# Mutating a minibinder against TsaE

The target is the tRNA threonylcarbamoyladenosine biosynthesis protein TsaE from Actinomycetota: MGPERASQPSARVETSGPRETEAHGAALAPTLALGSLVLVSGDLGTGKTTWVRGACRALGVSDLVRSPTFTIARRYSGSVAVAHLDLFRLDSLADEEPGLLEEYFDPAGVCFVEWPEHAGVDLALPVSAAVHISHRGGDRRLIVYGCPEAGWGHRTAGPEVPRR

The starting binder has 89 residues: QSSNIFLSLPNGNKMVLEMPAEGLKFTPSYVDKIKFENEPSEEEIKANIEFLEKRLKALEESPDKDDEFVKIAIAVIKVVLAKLKSELQ

The predicted pose of the binder on its target:
């Protein structure tokens, strides 16, 4: 029986354009537990919102999904409730918009957070997936699926029941 | 390094899904490429089957069921369901 670290290896996928990046979001989303938090990191223009859009469409969201840069957060209705946050404009979510994640989080839904490094503190919500997207030249991207440690520090050991 | 995704199902099952070589085409034979990270209990398997069957029904009854990405989601759920059901044998 391997150590806990062996149960959390990174998965890596290269995509050759935004349609393929979107399709990978669509492939992950349907298995997400209700009450899931998905962290999506990467530099500006790497395709975080494109990936999130695919995931939302796979959850039955028919609305146009765009980054909620100005409003920071948006809700959608699909087969489940969906929340989408973009923390780009914040230095620290905990300091500048306390309670915002809790307002948008739905234990019967799924929540996607772009720029999770701007959260400022460990979130007290269970992280179901961490996704990092980086440039690989031209329209190519590298998507790395990591354990929930990305953007949360080292507090999460994997999916568990929510603790509140 | 492998092109794997870790899937965390609501009842504690962790699965490794190897990405298809051909652009996320999840055929029924793909069941053999799905592995569990931890041996699931029969109770966990049954609970996850119930969860996924409910989600599958919601997507198949959705007005968006013919959307390209909803079809991908349906295909993924079907392969994961087939894997879970095979573990009850």

The site centres on a target helix bearing Glu22, Ala23, Ala26, Ala27, Pro30 and Thr31, flanked by Arg57 and Ala58 on one side and strand residues Val13 and Tyr145 on the other. The binder covers it with its first strand, its second and third helices, and several loops.

All structures and binding effects here are computed; nothing has been measured. Each design mutates the incumbent, the best binder so far, and is compared with it. Residues belong to the binder unless assigned to the target.

## Design 1: Pro10→Ala

Pro10, in the first strand, rests against target Ala33. What does alanine do here?

Result: The mutation is predicted to strengthen binding, and Ala10 enters the incumbent. It only grazes target Ala33, but Phe51 gains contact with target Leu34 and Phe69 with target Gly54. Removing proline's backbone constraint may let the binder settle better.

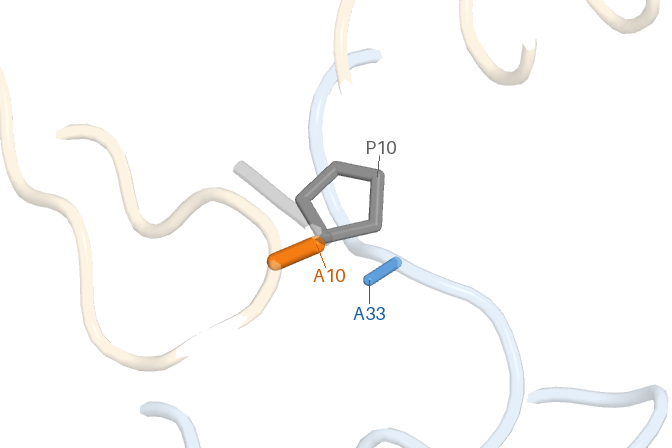
Pro10→Ala beside target Ala33, with the old side chain gray, the new one orange and target residues blue. These views use one predicted model apiece and draw its polar contacts as dashes; the text counts only contacts that most of the models share.

## Design 2: Leu59→Val/Asp64→Tyr/Asp67→Glu

Leu59, in the second helix, meets the target's own Leu59. In the following loop, Asp64 brushes target Gly60 and Ser62, and Asp67 forms a salt bridge with target Arg57. How does the triple mutant fare?

Result: It is predicted to weaken binding greatly and is dropped. Val59 keeps its contact and Tyr64 reaches target Arg57 and Ser62, but Glu67 loses the bridge. Keeping the charge may not suffice when side-chain length changes.

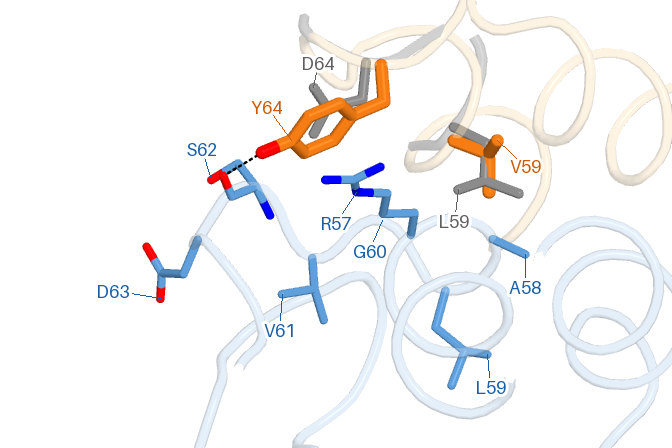
Asp64→Tyr and Leu59→Val near target Arg57, Leu59 and Ser62, with the old binder overlaid on the new pose.

## Design 3: Leu9→Ile/Leu24→Met/Val76→Thr

Strand residue Leu9 touches target Thr31, loop residue Leu24 touches target Ala23 and His24, and Val76, in the third helix, touches target Pro30. What follows from these similarly sized replacements?

Result: Together they are predicted to be very harmful, so the incumbent stays. Met24 keeps both partners, while Ile9 and Thr76 barely reach the target. Threonine's hydroxyl may suit this nonpolar patch poorly.

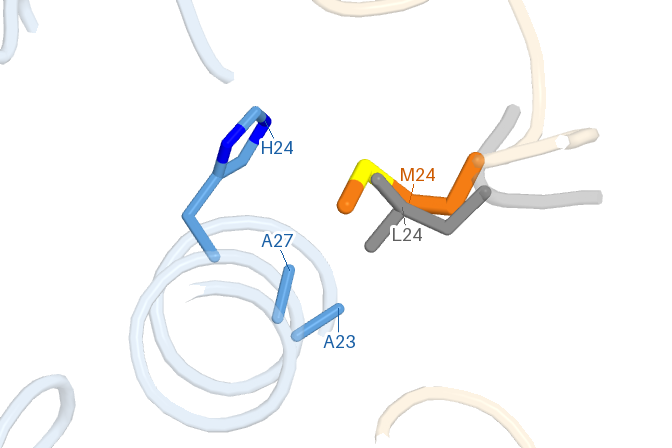
Leu24→Met beside target Ala23, His24 and Ala27.

## Design 4: Glu68→Gln/Phe69→Tyr

In the third helix, Glu68 pairs with target Arg19, and Phe69 lies against target Glu22, Ala23, Ala26, Gly54 and Arg57. What comes of removing a charge and adding a hydroxyl?

Result: The pair is predicted to weaken binding and is not kept. Tyr69 hydrogen-bonds to target Glu22, but that may not repay the salt bridge that neutral Gln68 gives up.

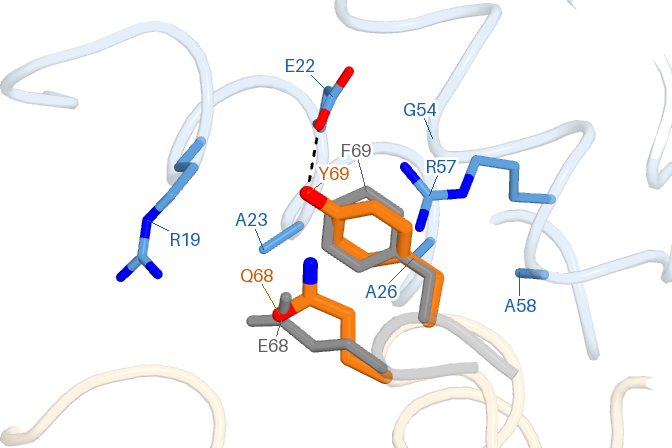
Phe69→Tyr and Glu68→Gln near target Arg19, Glu22 and Arg57.

## Design 5: Ser3→Tyr/Phe6→Asn

Near the N-terminus, Ser3 contacts target Val13, and Phe6 contacts target Ala11 and Tyr145. Does moving the aromatic ring matter?

Result: The exchange is predicted to be harmless but no improvement, and the incumbent stands. Tyr3 touches target Ala11, Val13 and Tyr145 and hydrogen-bonds to target His24, while Asn6 makes little contact. Gains and losses plausibly cancel.

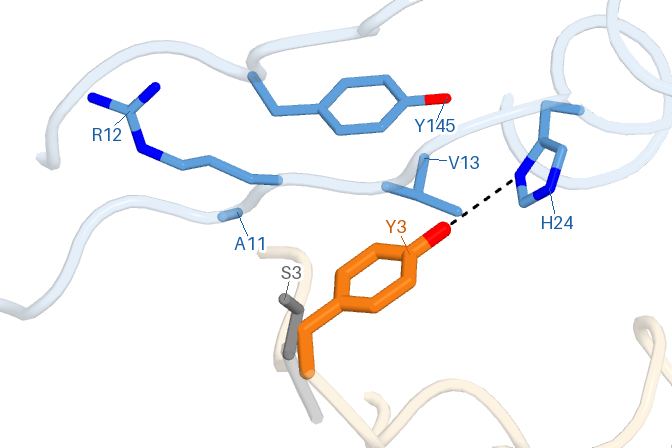
Ser3→Tyr near target Val13, His24 and Tyr145, with the old binder overlaid on the new pose.

## Design 6: Ala10→Glu/Met19→Arg/Ala73→Asp

Ala10 grazes target Ala33, loop residue Met19 meets target His24, and Ala73, in the third helix, sits against target Pro30 and Ala58. What do charges do here?

Result: They are predicted to weaken binding severely and are discarded. No reliable binding arrangement emerges. Burying Asp73 against nonpolar residues is one plausible cause.

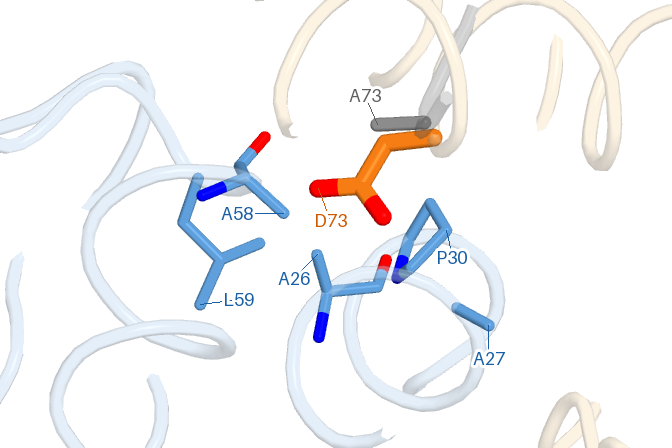
Ala73→Asp near target Pro30 and Ala58, with the variant overlaid on the earlier pose.

## Design 7: Asp67→Tyr/Glu68→Trp/Phe69→Tyr

Asp67 and Glu68 pair with target Arg57 and Arg19, and Phe69 packs beside them. How does a row of three aromatics compare?

Result: This set is predicted to be very harmful and is dropped. The binder's placement becomes uncertain, perhaps because bulky rings replace both acids facing the arginines.

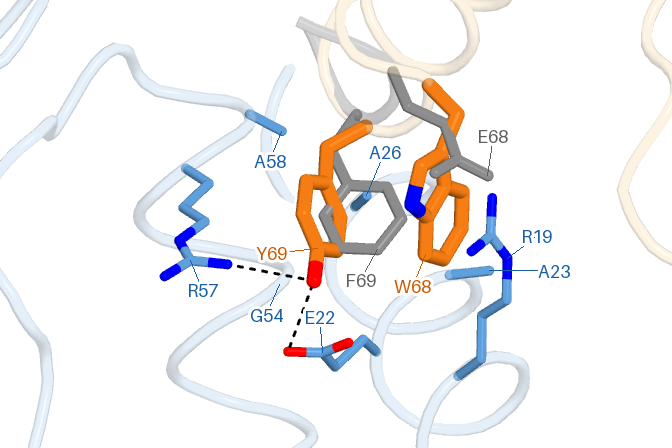
Phe69→Tyr and Glu68→Trp near target Arg19, Glu22 and Arg57.

## Design 8: Leu7→Ala/Leu24→Gly

Strand residue Leu7 lightly touches target Ala27, Leu28 and Thr31, while Leu24 covers target Ala23 and His24. What does trimming both do?

Result: Trimming is predicted to weaken binding, leaving the incumbent in place. Ala7 packs against target Thr31, but Gly24 has no lasting contact, probably leaving part of the target helix uncovered.

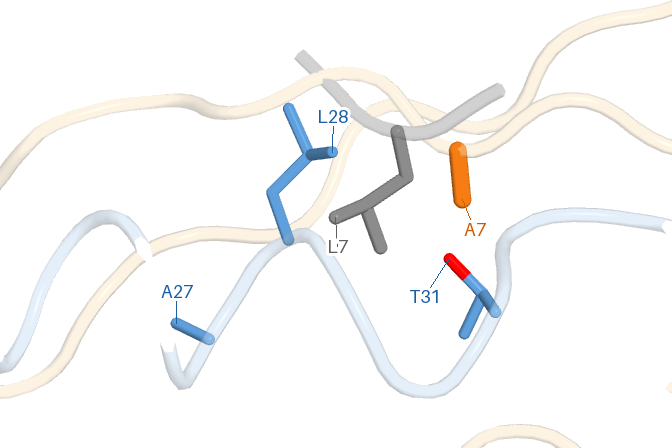
Leu7→Ala beside target Ala27, Leu28 and Thr31.

## Design 9: Leu9→Ile/Ile72→Met

Leu9 touches target Thr31, and Ile72, in the third helix, lies over target Ala26 and Ala27. How does this nonpolar pair fare?

Result: It is predicted to be helpful, and both mutations join the incumbent. Each position keeps its partners, while Phe26 gains target Ala27 and Val80 gains target Thr31. Packing along the helix seems to improve.

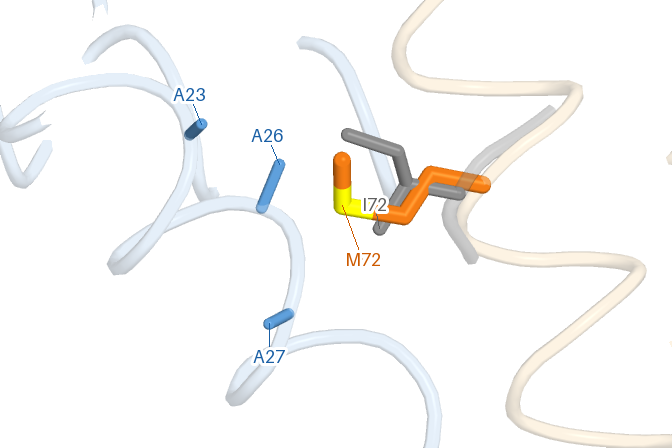
Ile72→Met beside target Ala23, Ala26 and Ala27.

## Design 10: Asn4→Ala/Asp67→Tyr/Phe69→His

Strand residue Asn4 touches target Ala11, Asp67 pairs with target Arg57, and Phe69 spans target Glu22 to Ala26 and reaches Gly54 and Arg57. What changes?

Result: The trio is predicted to weaken binding sharply and is set aside. Ala4 makes only glancing contacts, and His69 loses target Ala23. Tyr67 lies against target Arg57 without pairing charges, a likely cost.

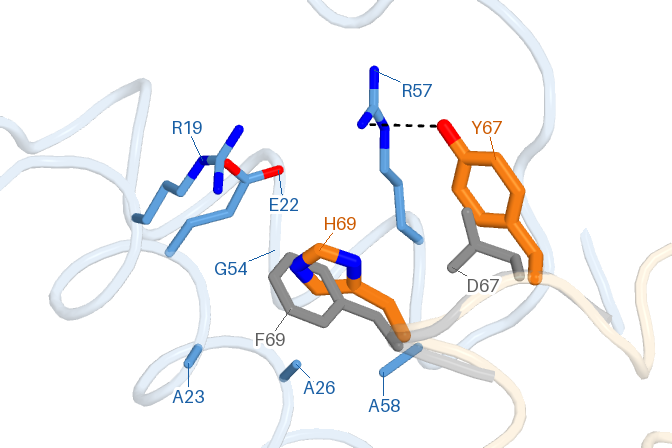
Phe69→His and Asp67→Tyr near target Glu22, Ala26 and Arg57.

## Design 11: Met72→Ile

Met72 covers target Ala26 and Ala27. What if this position alone reverts?

Result: The reversion is predicted to be harmful, so Met72 stays. Ile72 touches target Ala23 and Ala27, and Ser8 loses a backbone hydrogen bond to target Thr31. Flexible methionine may fit better in this background.

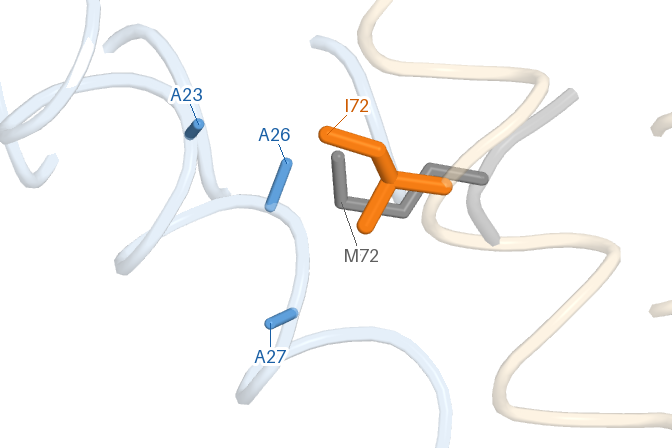
Met72→Ile beside target Ala23, Ala26 and Ala27.

## Design 12: Phe26→Met

Loop residue Phe26 rests on target Ala27. How does a flexible chain compare with the ring?

Result: Methionine is predicted to weaken binding, and Phe26 remains. Met26 makes no stable target contact, suggesting that the ring fills this space better.

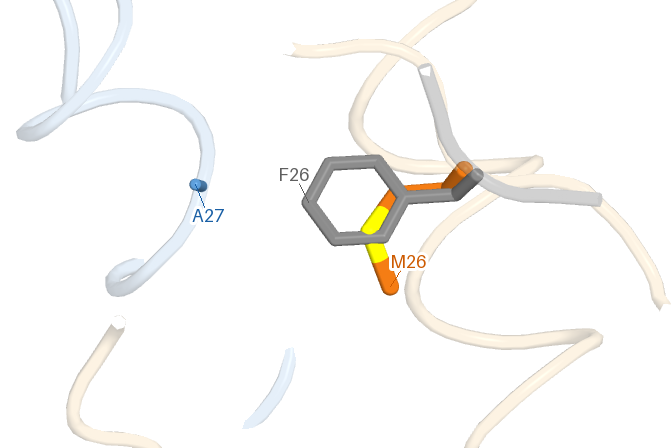
Phe26→Met beside target Ala27.

## Design 13: Ala73→His/Ile77→Asp

Ala73 and Ile77, a helical turn apart, both touch target Pro30, and Ala73 also meets target Ala58. What do polar replacements do?

Result: They are predicted to be very harmful and are not kept. No dependable complex is modelled. Crowding by histidine or burial of aspartate could be responsible.

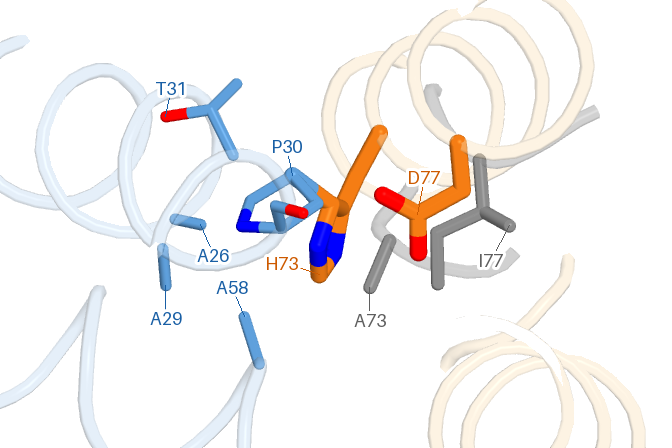
Ala73→His and Ile77→Asp near target Pro30 and Ala58.

## Design 14: Val70→Phe/Ala73→Ile

In the third helix, Val70 skims target Arg57, Ala58 and Gly60, while Ala73 contacts target Pro30 and Ala58. What does extra nonpolar bulk do?

Result: It is predicted to weaken binding greatly, and the incumbent holds. The docking is again uncertain. Every Ala73 replacement so far is larger, suggesting limited room, though none is tested alone.

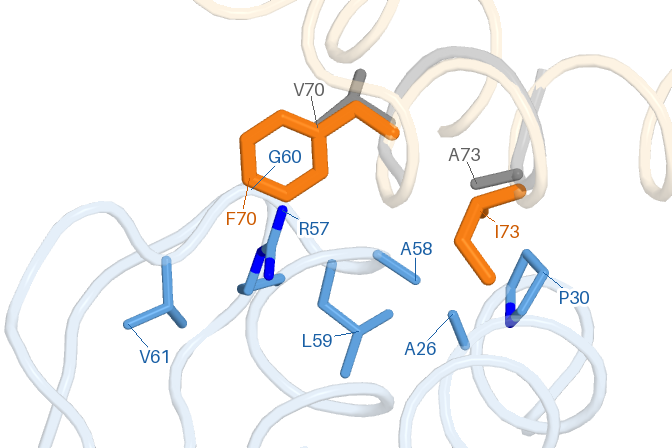
Ala73→Ile and Val70→Phe near target Pro30, Arg57 and Ala58, with the variant overlaid on the earlier pose.

## Design 15: Tyr30→Asp/Phe69→Asn/Met72→Ile

Tyr30, in the first helix, has no regular target contact. Phe69 lies between target Glu22 and Arg57, and Met72 covers target Ala26 and Ala27. How does this combination fare?

Result: It is predicted to strengthen binding greatly, and all three mutations enter the incumbent. Asn69 hydrogen-bonds to target Glu22, Ile72 covers target Ala23, Ala26 and Ala27, and Asp64 gains a hydrogen bond to target Ser62. Asp30 stays off the interface.

Tyr69 also bonds to target Glu22, and Ile72 alone is predicted to be harmful, so neither feature explains the gain by itself. Compact asparagine may let the helix reseat, but no mutation can be credited separately.

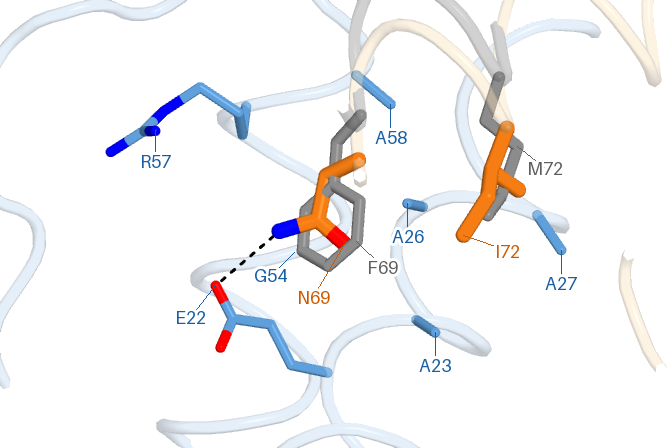
Phe69→Asn and Met72→Ile near target Glu22, Ala26, Ala27 and Arg57.

## Design 16: Ser8→Lys/Leu24→Ser/Phe51→Leu

Strand residue Ser8 hydrogen-bonds to target Thr31 and Ser128. Leu24 covers target Ala23, His24 and Ala27, and Phe51, in the second helix, meets target Leu32 and Ala33. What happens when all three change?

Result: The design is predicted to be very harmful to binding and is dropped. Lys8 loses both hydrogen bonds, Ser24 loses steady contact, and Leu51 shifts to target Leu34. Asn4 also loses its backbone bond to target Arg12, suggesting a loosened strand.

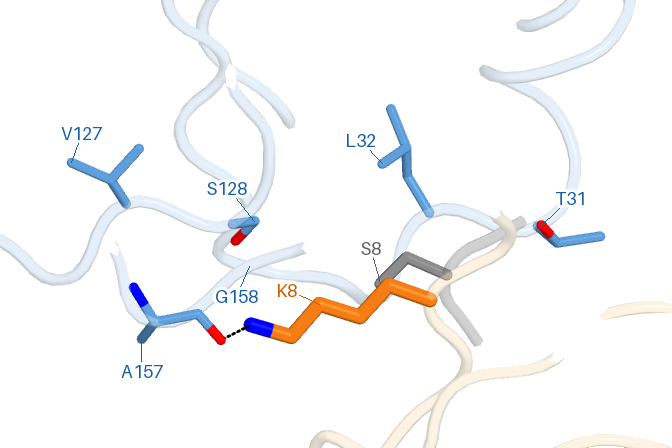
Ser8→Lys near target Thr31 and Ser128.

## Design 17: Gln1→Glu

N-terminal Gln1 just brushes target Arg12. What does a negative charge do here?

Result: The mutation is predicted to be neutral and is not adopted. Glu1 makes no lasting contact, perhaps because the chain end is mobile.

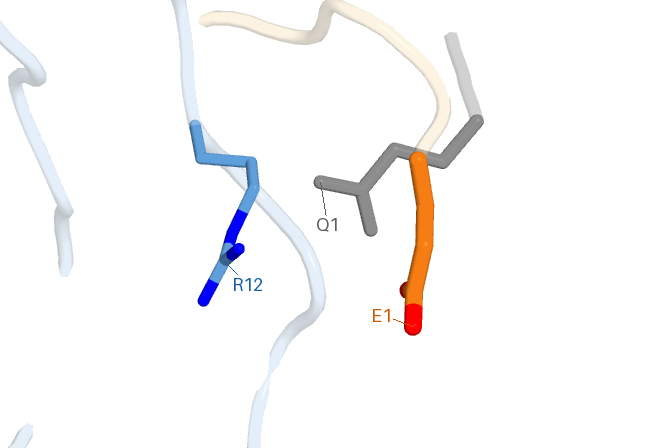
Gln1→Glu near target Arg12.

## The best design

Design 15 is best overall and is predicted to bind far more strongly than the start, with a confidently modelled interface. It carries Leu9→Ile/Pro10→Ala/Tyr30→Asp/Phe69→Asn, with position 72 back at isoleucine.

Its sequence is: QSSNIFLSIANGNKMVLEMPAEGLKFTPSDVDKIKFENEPSEEEIKANIEFLEKRLKALEESPDKDDENVKIAIAVIKVVLAKLKSELQ

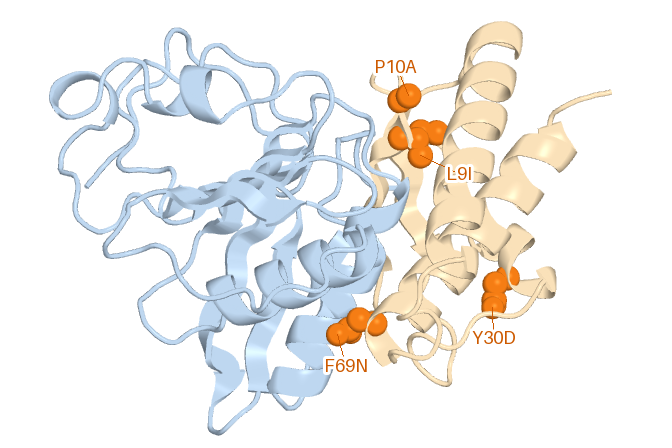
The final complex, with the target pale blue, the binder pale orange and side chains differing from the start as orange spheres.

## What this target wants

The predictions favor close nonpolar cover of the target's alanine-rich helix: Leu24 and Ile72 over target Ala23 and Ala27, Val76 and Ile77 against target Pro30, and Ile9 and Val80 at target Thr31. Position 73 appears to need a small side chain, and the choice between isoleucine and methionine at 72 seems to depend on the rest of the binder.

Around that core, they favor Asp67 paired with target Arg57, compact polar Asn69 at target Glu22, Phe51 against target Leu32 and Ala33, and alanine over proline at 10. Asn4 and Ser8 hold the first strand to the target with hydrogen bonds.

They disfavor bulk or charge against target Pro30, shrinking Leu24, and replacing the acids at 67 and 68, though these cautions all come from combined mutations.